# Nanobody substitutions against ribosomal protein bS16

A phenylalanine on a helix, close to a leucine, a glutamate and several lysines, marked the modelled nanobody site on small ribosomal subunit protein bS16 from Phytoplasma mali.

Target sequence: MSVKIRLQRFGKHKKPFYRVVAINSKNSRDGKFLEILGTYEPLLGNINLNTKNIEKWLFYGAVPTLTVKNLINKQNKNNKS

Starting nanobody (VHH): EVQLVESGGGVVQPGGSLRLSCAASGSTDSIYAMYWYRQAAGIERELIATIFSSGNRYYVDSVKGRFTISRDNSENTMYLQMNSLRAEDTGLYYCAATTITGITMYKYWGQGTLVTVSS

Co-folded model of the target and the binder:
């Protein structure tokens, strides 16, 4: 079983809103997710990641997508300010 | 780039304790997580403990309650306190670290320090 951490698109046309989710890679496309790990609102620049739950999934071998890696990095820099 | 150097390995009797150190140098500000791995002869290297830059710590079941990972950010040094050691804990212990820069994640490894638990 392979778990990924990736974005799921929600929100209205031209007002994108994303959930960051842990999802089994065998669930193609927008299959059921295992856990919600945060939200991202690109137009507002809002990044809200559940650090503890993301770290738990990473420890158990979940693989984040490139976009998720970037969000983690951006939140880390914000937290250091 | 990050360089990692382990120390503190040695020979100890069952039930004994050891404290391993991993000194990090280089671009350590970008470290997102640090890890301890171990490798017994004939077995693949296994992750045993992780400490994230948040301070949160995670352990595999076989070492929970016996091993404690910690980090001293002022000295860029990670530690593994190993208590109640058993013969099956014998192996080569590696420090590892991941950094995140933009969308890129890099992993760095030390050369290992040997722990032998024997009576």
């Amino acid at each position: 079983m392979s778990v990924k951490i990736r974005l799921q698109r929600f929100g209205k046309h031209k007002k994108p809103f994303y959930r960051v989710v842990a999802i089994n890679s065998k669930n193609s496309r927008d299959g059921k997710f295992l856990e919600i790990l945060g939200t991202y609102e690109p137009l507002l620049g809002n990044i809200n990641l559940n650090t503890k739950n993301i770290e738990k999934w990473l420890f158990y071998g979940a693989v984040p997508t490139l976009t998720v890696k970037n969000l983690i990095n951006k939140q880390n820099k914000n937290n250091k300010s | 780039e990050v360089q990692l150097v382990e120390s503190g390995g040695g020979v100890v009797q069952p039930g004994g304790s050891l404290r391993l150190s991993c000194a990090a140098s280089g671009s350590t500000d970008s470290i997102y997580a640090m890890y301890w791995y171990r490798q017994a002869a004939g077995i693949e290297r296994e992750l045993i403990a992780t400490i994230f830059s948040s301070g949160n710590r995670y352990y595999v079941d076989s070492v929970k309650g016996r091993f404690t990972i910690s980090r001293d950010n002022s000295e860029n040094t990670m530690y593994l306190q190993m208590n109640s050691l058993r013969a099956e804990d014998t192996g080569l212990y590696y420090c590892a670290a991941t950094t995140i820069t933009g969308i890129t994640m890099y992993k760095y490894w030390g050369q290992g320090t040997l722990v032998t638990v024997s009576s």

All structures and changes in binding described here were computed, and none was measured. Each step made one substitution in the baseline, the best design up to that point. Residues are numbered sequentially along each chain, not by an antibody scheme.

## 1. Phenylalanine 52 to asparagine

Applied to the starting baseline, phenylalanine 52 to asparagine was predicted to disfavor binding. In CDR2, Phe52 had rested against target Glu55 and Leu58, a surface that a small polar amide probably could not cover. The variant could not be placed reliably on the target, so its contacts were unknown.

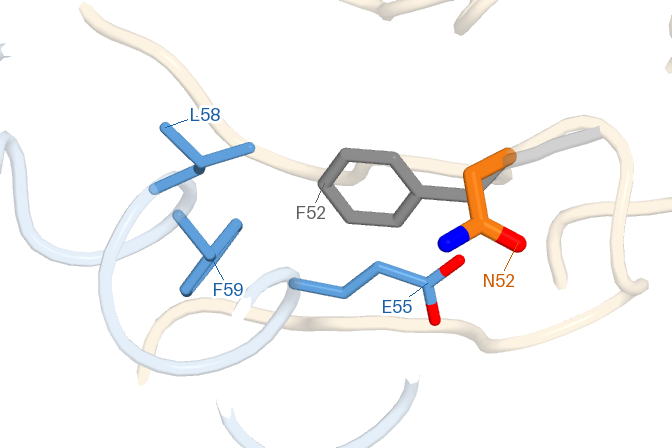
Phenylalanine 52 to asparagine, overlaid on the earlier pose, with the old side chain gray, the new one orange, and target Glu55, Leu58 and Phe59 blue. Dashes in these pictures mark polar contacts in a single prediction; only those that persist from model to model count as bonds in the text.

## 2. Tyrosine 58 to phenylalanine

With tyrosine 58 changed to phenylalanine, the binder outperformed the baseline in the prediction, and the substitution was kept. This CDR2 residue lost its hydrogen bond to the backbone of target Lys52, but its ring still lay against Glu55, Lys56 and Phe59. Binder Asn56 gained contact with Lys52, suggesting that removing the hydroxyl let the loop fit more closely.

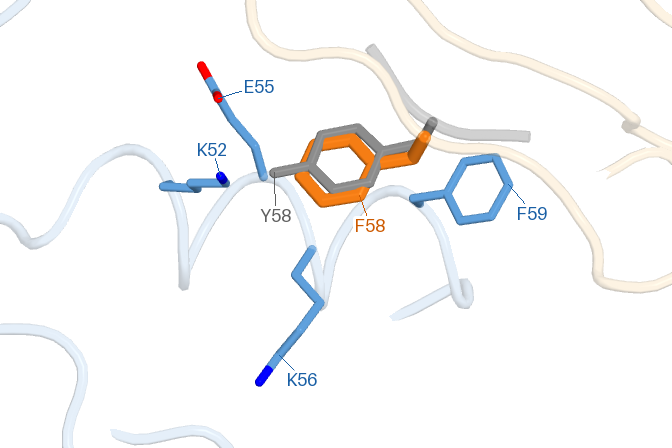
Tyrosine 58 to phenylalanine beside target Lys52, Glu55, Lys56 and Phe59.

## 3. Phenylalanine 58 to glutamine

The phenylalanine 58 to glutamine variant seemed, as modelled, to bind far less strongly than the baseline. No trustworthy pose emerged. Both tyrosine and phenylalanine had covered target Glu55, Lys56 and Phe59, so the flexible, polar glutamine probably lacked the flat surface this patch needed.

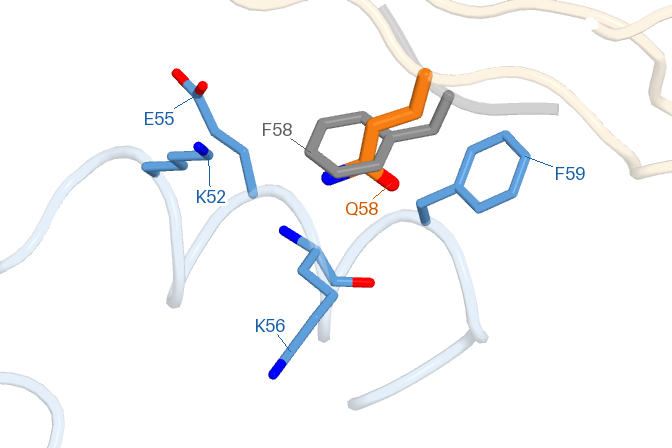
Phenylalanine 58 to glutamine with target Lys52, Glu55, Lys56 and Phe59.

## 4. Threonine 104 to glycine

Threonine 104 to glycine favored predicted binding and was carried forward. Neither residue at this CDR3 position touched the target steadily, although binder Ile100 gained contact with target Ile72. Removing a branched side chain may have eased the loop's shape, but the contacts gave no direct explanation.

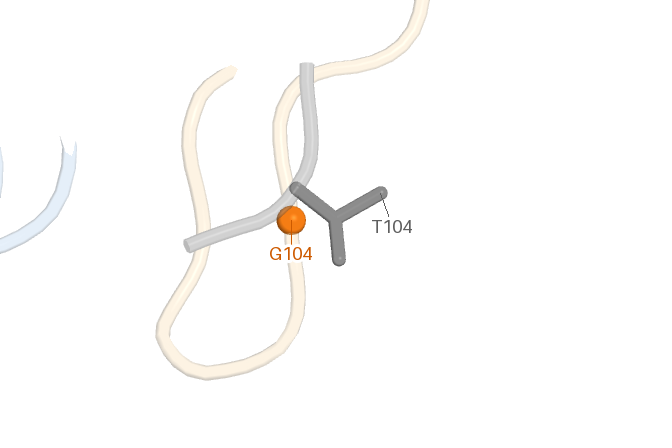
Threonine 104 to glycine, with no target residue near enough to draw.

## 5. Methionine 105 to aspartate

When methionine 105 to aspartate was assessed, the binder was predicted to outperform the baseline and replaced it. Met105 in CDR3 had leaned on target Lys69, whereas aspartate made no lasting contact.

The benefit may have come from the loop resettling: binder Ile100 now met Lys69, Thr101 formed a backbone hydrogen bond with that lysine, and Ile103 reached target Leu58. In exchange, binder Asp29 lost its backbone hydrogen bond to target Lys80, binder Tyr32 left Asn76, and binder Ile100 left Ile72. A negative charge may also have suited this lysine-rich surface.

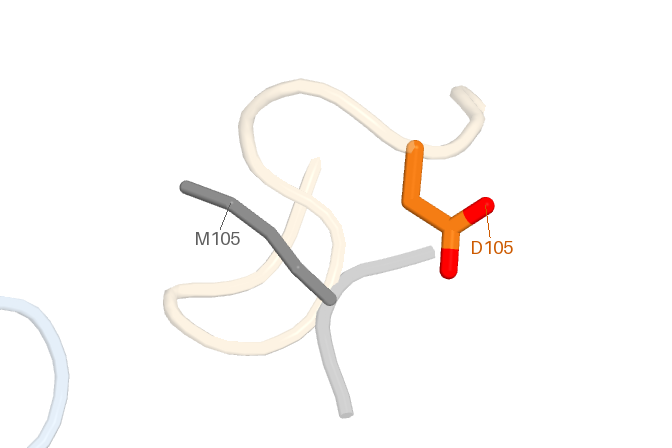
Methionine 105 to aspartate, with the old binder overlaid on the new pose and no target residue near enough to draw.

## 6. Phenylalanine 52 to leucine

The phenylalanine 52 to leucine variant was expected to bind far more weakly than the baseline. The ring had contacted target Glu55 and Leu58, and without it no dependable pose was found. Leucine is also nonpolar, which suggested that the ring's size or flatness mattered beyond hydrophobicity alone.

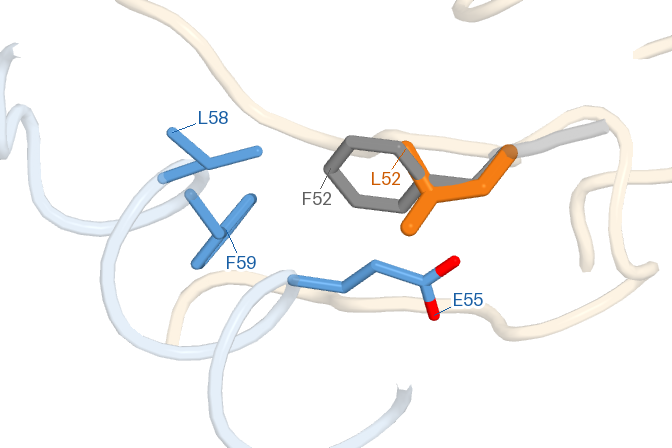
Phenylalanine 52 to leucine, overlaid on the earlier pose, with target Glu55, Leu58 and Phe59.

## 7. Tyrosine 32 to arginine

Introduced into the baseline, tyrosine 32 to arginine disfavored computed binding. Tyr32 in CDR1 had covered target Leu58 and Ile72, while arginine only grazed Asn73 and Asn76. A salt bridge appeared between binder Asp105 and target Lys69, but apparently did not repay the lost nonpolar packing.

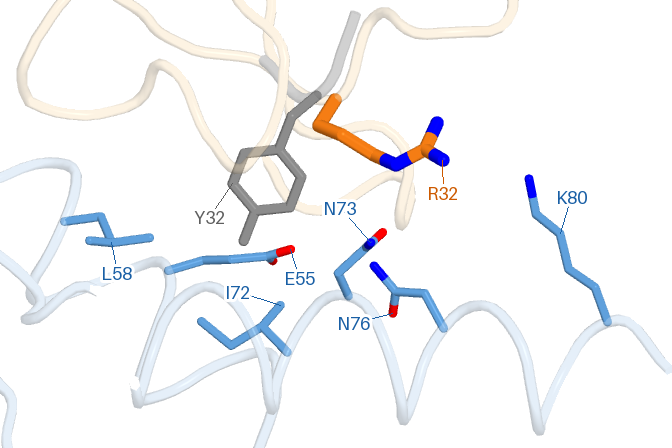
Tyrosine 32 to arginine amid target residues including Leu58, Ile72, Asn73 and Asn76.

## 8. Threonine 101 to aspartate

With threonine 101 changed to aspartate, the binder performed like the baseline in the prediction, and threonine stayed. Both CDR3 residues bonded to target Lys69 through the backbone, which probably explained why the side chain mattered little. Binder Ile100 regained contact with target Ile72 without evident benefit.

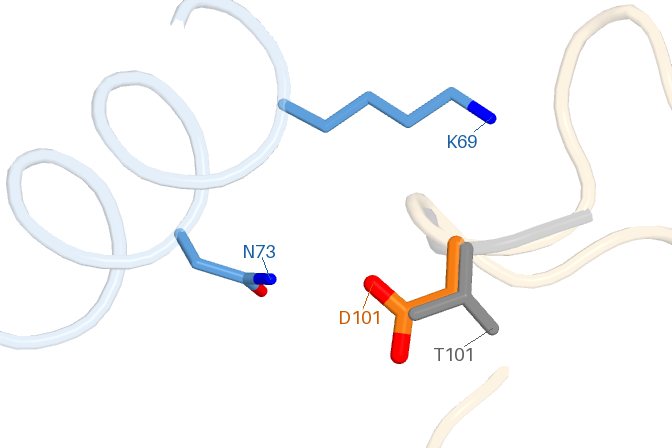
Threonine 101 to aspartate near target Lys69 and Asn73.

## 9. Phenylalanine 52 to histidine

The phenylalanine 52 to histidine variant appeared, by computation, to bind far less strongly than the baseline. Histidine kept the contact with target Glu55 but lost the one with Leu58. Together with asparagine and leucine, this smaller, more polar ring pointed to a need for a side chain both aromatic and hydrophobic.

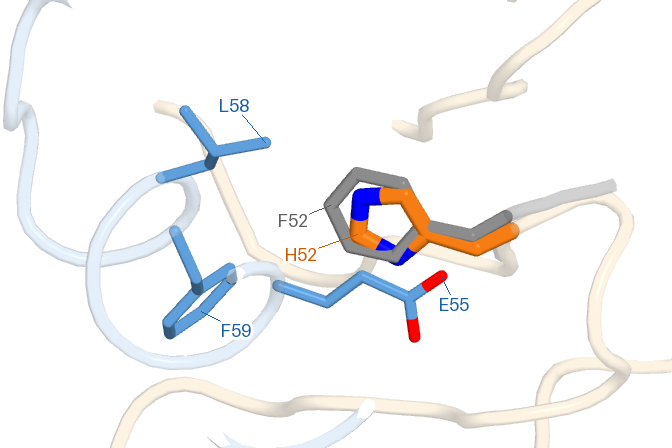
Phenylalanine 52 to histidine beside target Glu55, Leu58 and Phe59.

## 10. Tyrosine 59 to isoleucine

Tyrosine 59 to isoleucine was predicted to be binding-neutral and was not adopted. Either side chain at this CDR2 position merely brushed target Phe59, so there was probably little to lose. Binder Ile100 again picked up target Ile72.

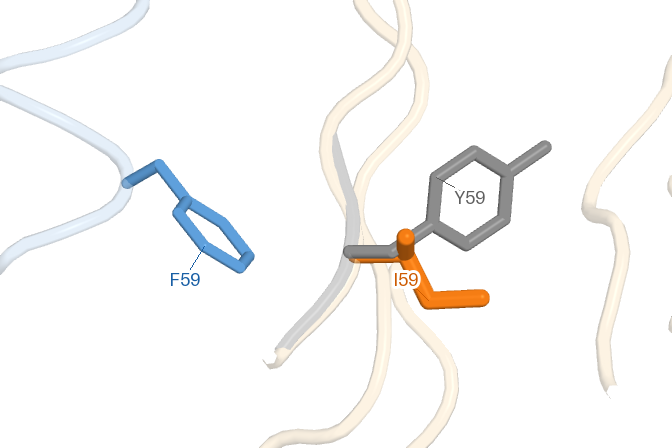
Binder tyrosine 59 to isoleucine near target Phe59.

## 11. Glycine 104 to serine

On assessment of glycine 104 to serine, the binder matched the baseline in predicted binding, and glycine remained. Serine settled against target Val63, which glycine had only skimmed in the current baseline, and binder Ile100 reached target Ile72. The position seemed to accept either small, unbranched residue, with no clear reward for the added contact.

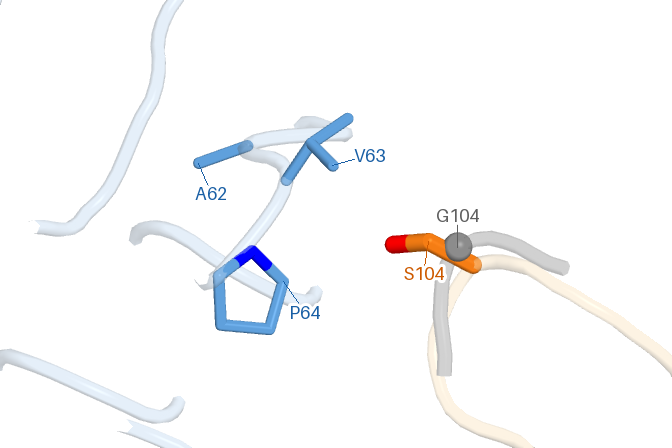
Glycine 104 to serine beside target Ala62, Val63 and Pro64.

## 12. Tyrosine 59 to tryptophan

The tyrosine 59 to tryptophan variant was modelled as binding about as strongly as the baseline and was set aside. Like tyrosine, the larger ring made only glancing contact with target Phe59, consistent with a position at the margin of the interface.

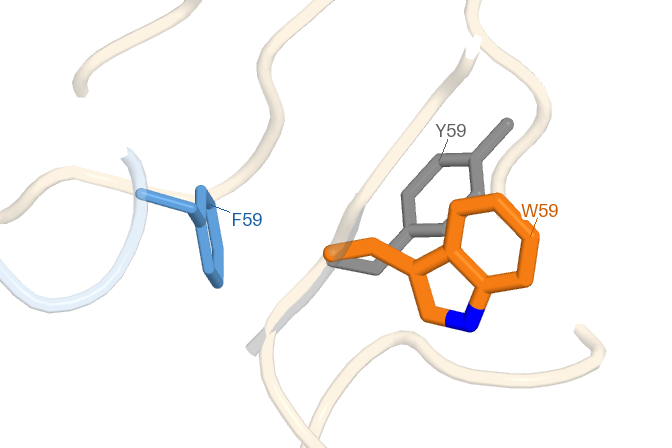
Binder tyrosine 59 to tryptophan near target Phe59.

## 13. Asparagine 56 to threonine

Applied to the baseline, asparagine 56 to threonine disfavored predicted binding. Asn56 in CDR2 had lain against target Lys52 and Glu55 and hydrogen-bonded to the glutamate. Threonine kept the bond but lost the packing, perhaps because its branched side chain had less reach. Renewed contact between binder Ile100 and target Ile72 did not compensate.

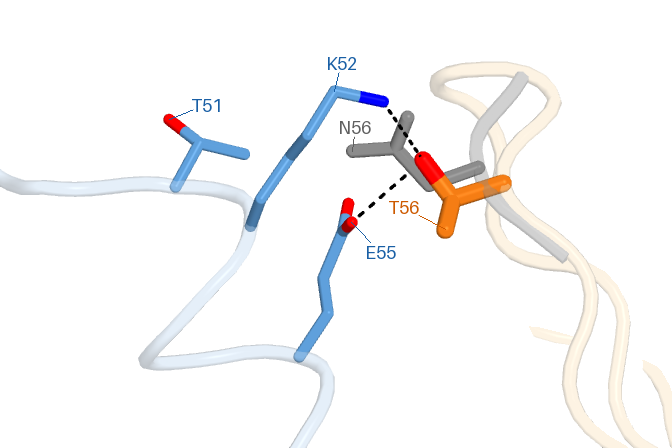
Asparagine 56 to threonine with target Thr51, Lys52 and Glu55.

## 14. Isoleucine 100 to tyrosine

With isoleucine 100 changed to tyrosine, the binder was computed to underperform the baseline. Isoleucine had fitted against target Lys69 and Asn73, which tyrosine hardly touched. Binder Ile103 also lost contact with target Pro64, suggesting that the bulkier ring disturbed the neighboring part of CDR3.

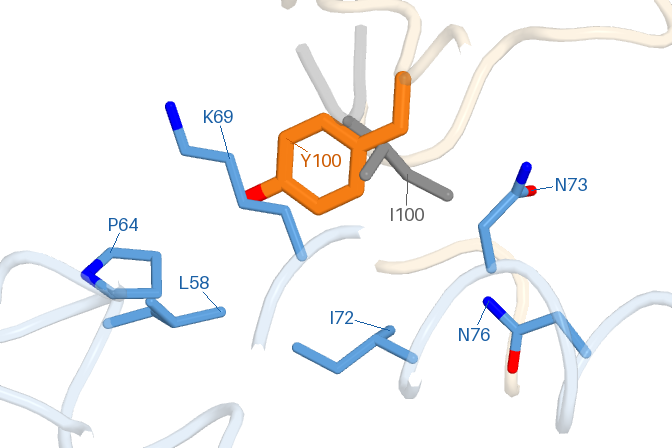
Isoleucine 100 to tyrosine amid target residues including Pro64, Lys69, Ile72 and Asn73.

## 15. Isoleucine 103 to aspartate

The isoleucine 103 to aspartate variant was predicted to bind far less strongly than the baseline. Ile103 had nestled against target Leu58 and Pro64 and made a backbone hydrogen bond to Lys69. Aspartate held none of these contacts, and binder Thr101 lost its own bond to Lys69. A charge facing this nonpolar patch probably unseated that stretch of CDR3.

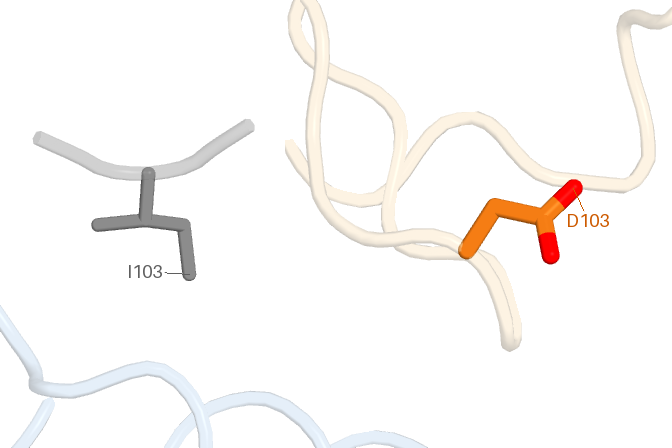
Isoleucine 103 to aspartate, with the old binder overlaid on the new pose and no target residue within drawing range.

## 16. Arginine 57 to isoleucine

Arginine 57 to isoleucine left computed binding about the same and was not kept. Neither residue at this CDR2 position engaged the target consistently, which likely explained the tolerance. Binder Ile100 touched target Ile72 once more, a contact that had by then accompanied better, worse and unchanged outcomes.

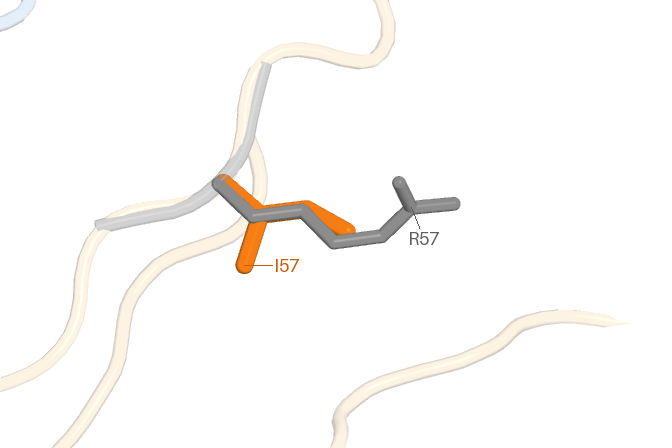
Arginine 57 to isoleucine, with no target residue near enough to draw.

## 17. Threonine 50 to glutamate

When threonine 50 to glutamate was assessed, the binder fell far below the baseline in the prediction. Thr50 in CDR2 had sat against target Phe59, while glutamate found no stable partner. The binder shifted on the target, and its Tyr32 lost contact with target Leu58. A longer, charged side chain probably could not be accommodated beside the target's ring.

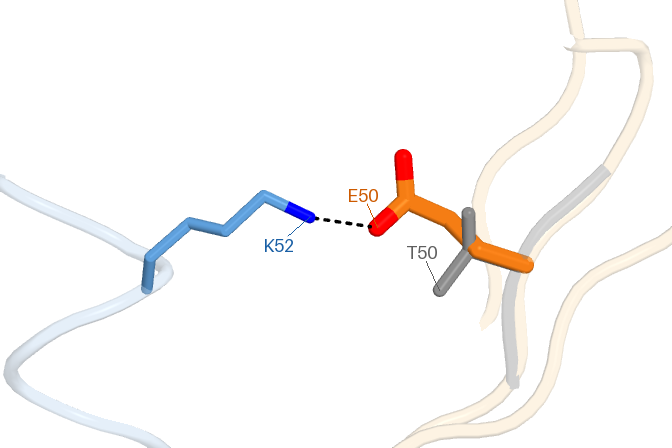
Threonine 50 to glutamate, with the old binder overlaid on the new pose and target Lys52 shown.

## The best design and what the target wanted

The best design came from step 5 and combined tyrosine 58 to phenylalanine, threonine 104 to glycine and methionine 105 to aspartate. Its predicted binding was far better than that of the start, and its interface was modelled with confidence.

Final sequence: EVQLVESGGGVVQPGGSLRLSCAASGSTDSIYAMYWYRQAAGIERELIATIFSSGNRFYVDSVKGRFTISRDNSENTMYLQMNSLRAEDTGLYYCAATTITGIGDYKYWGQGTLVTVSS

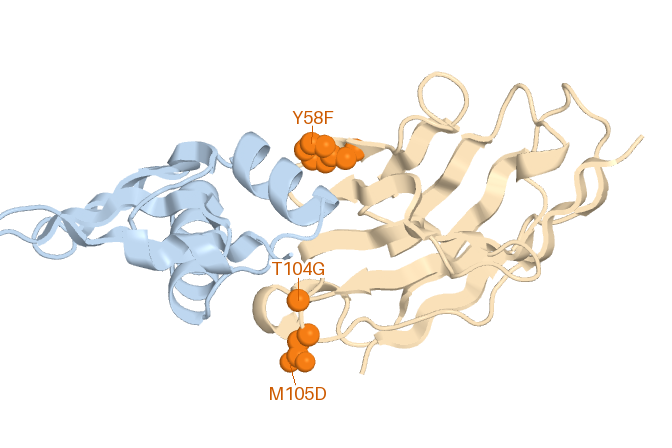
The final complex, with the target pale blue, the binder pale orange and the side chains that differ from the start as orange spheres.

The predictions favored hydrophobic aromatic rings at binder positions 52 and 58, set against the target helix bearing Glu55, Leu58 and Phe59. Compact Thr50 met target Phe59 alongside the untested framework residues Leu47 and Val60. Binder Asn56 and the untested Ser54 supplied hydrogen bonds to target Glu55, with asparagine preferred over threonine at 56.

Elsewhere, they favored binder Tyr32 over target Leu58 and Ile72, Ile100 against target Lys69 and Asn73, and Ile103 on target Leu58 and Pro64, with the CDR3 backbone bonding to Lys69. A small, unbranched residue at binder position 104 and aspartate at 105 seemed to help indirectly, while positions 57, 59 and 101 tolerated the substitutions tried.

The largest predicted penalties came from acidic residues at binder positions 50 and 103, glutamine at 58, and leucine or histidine at 52. Asparagine at 52, arginine at 32 and tyrosine at 100 were also disfavored.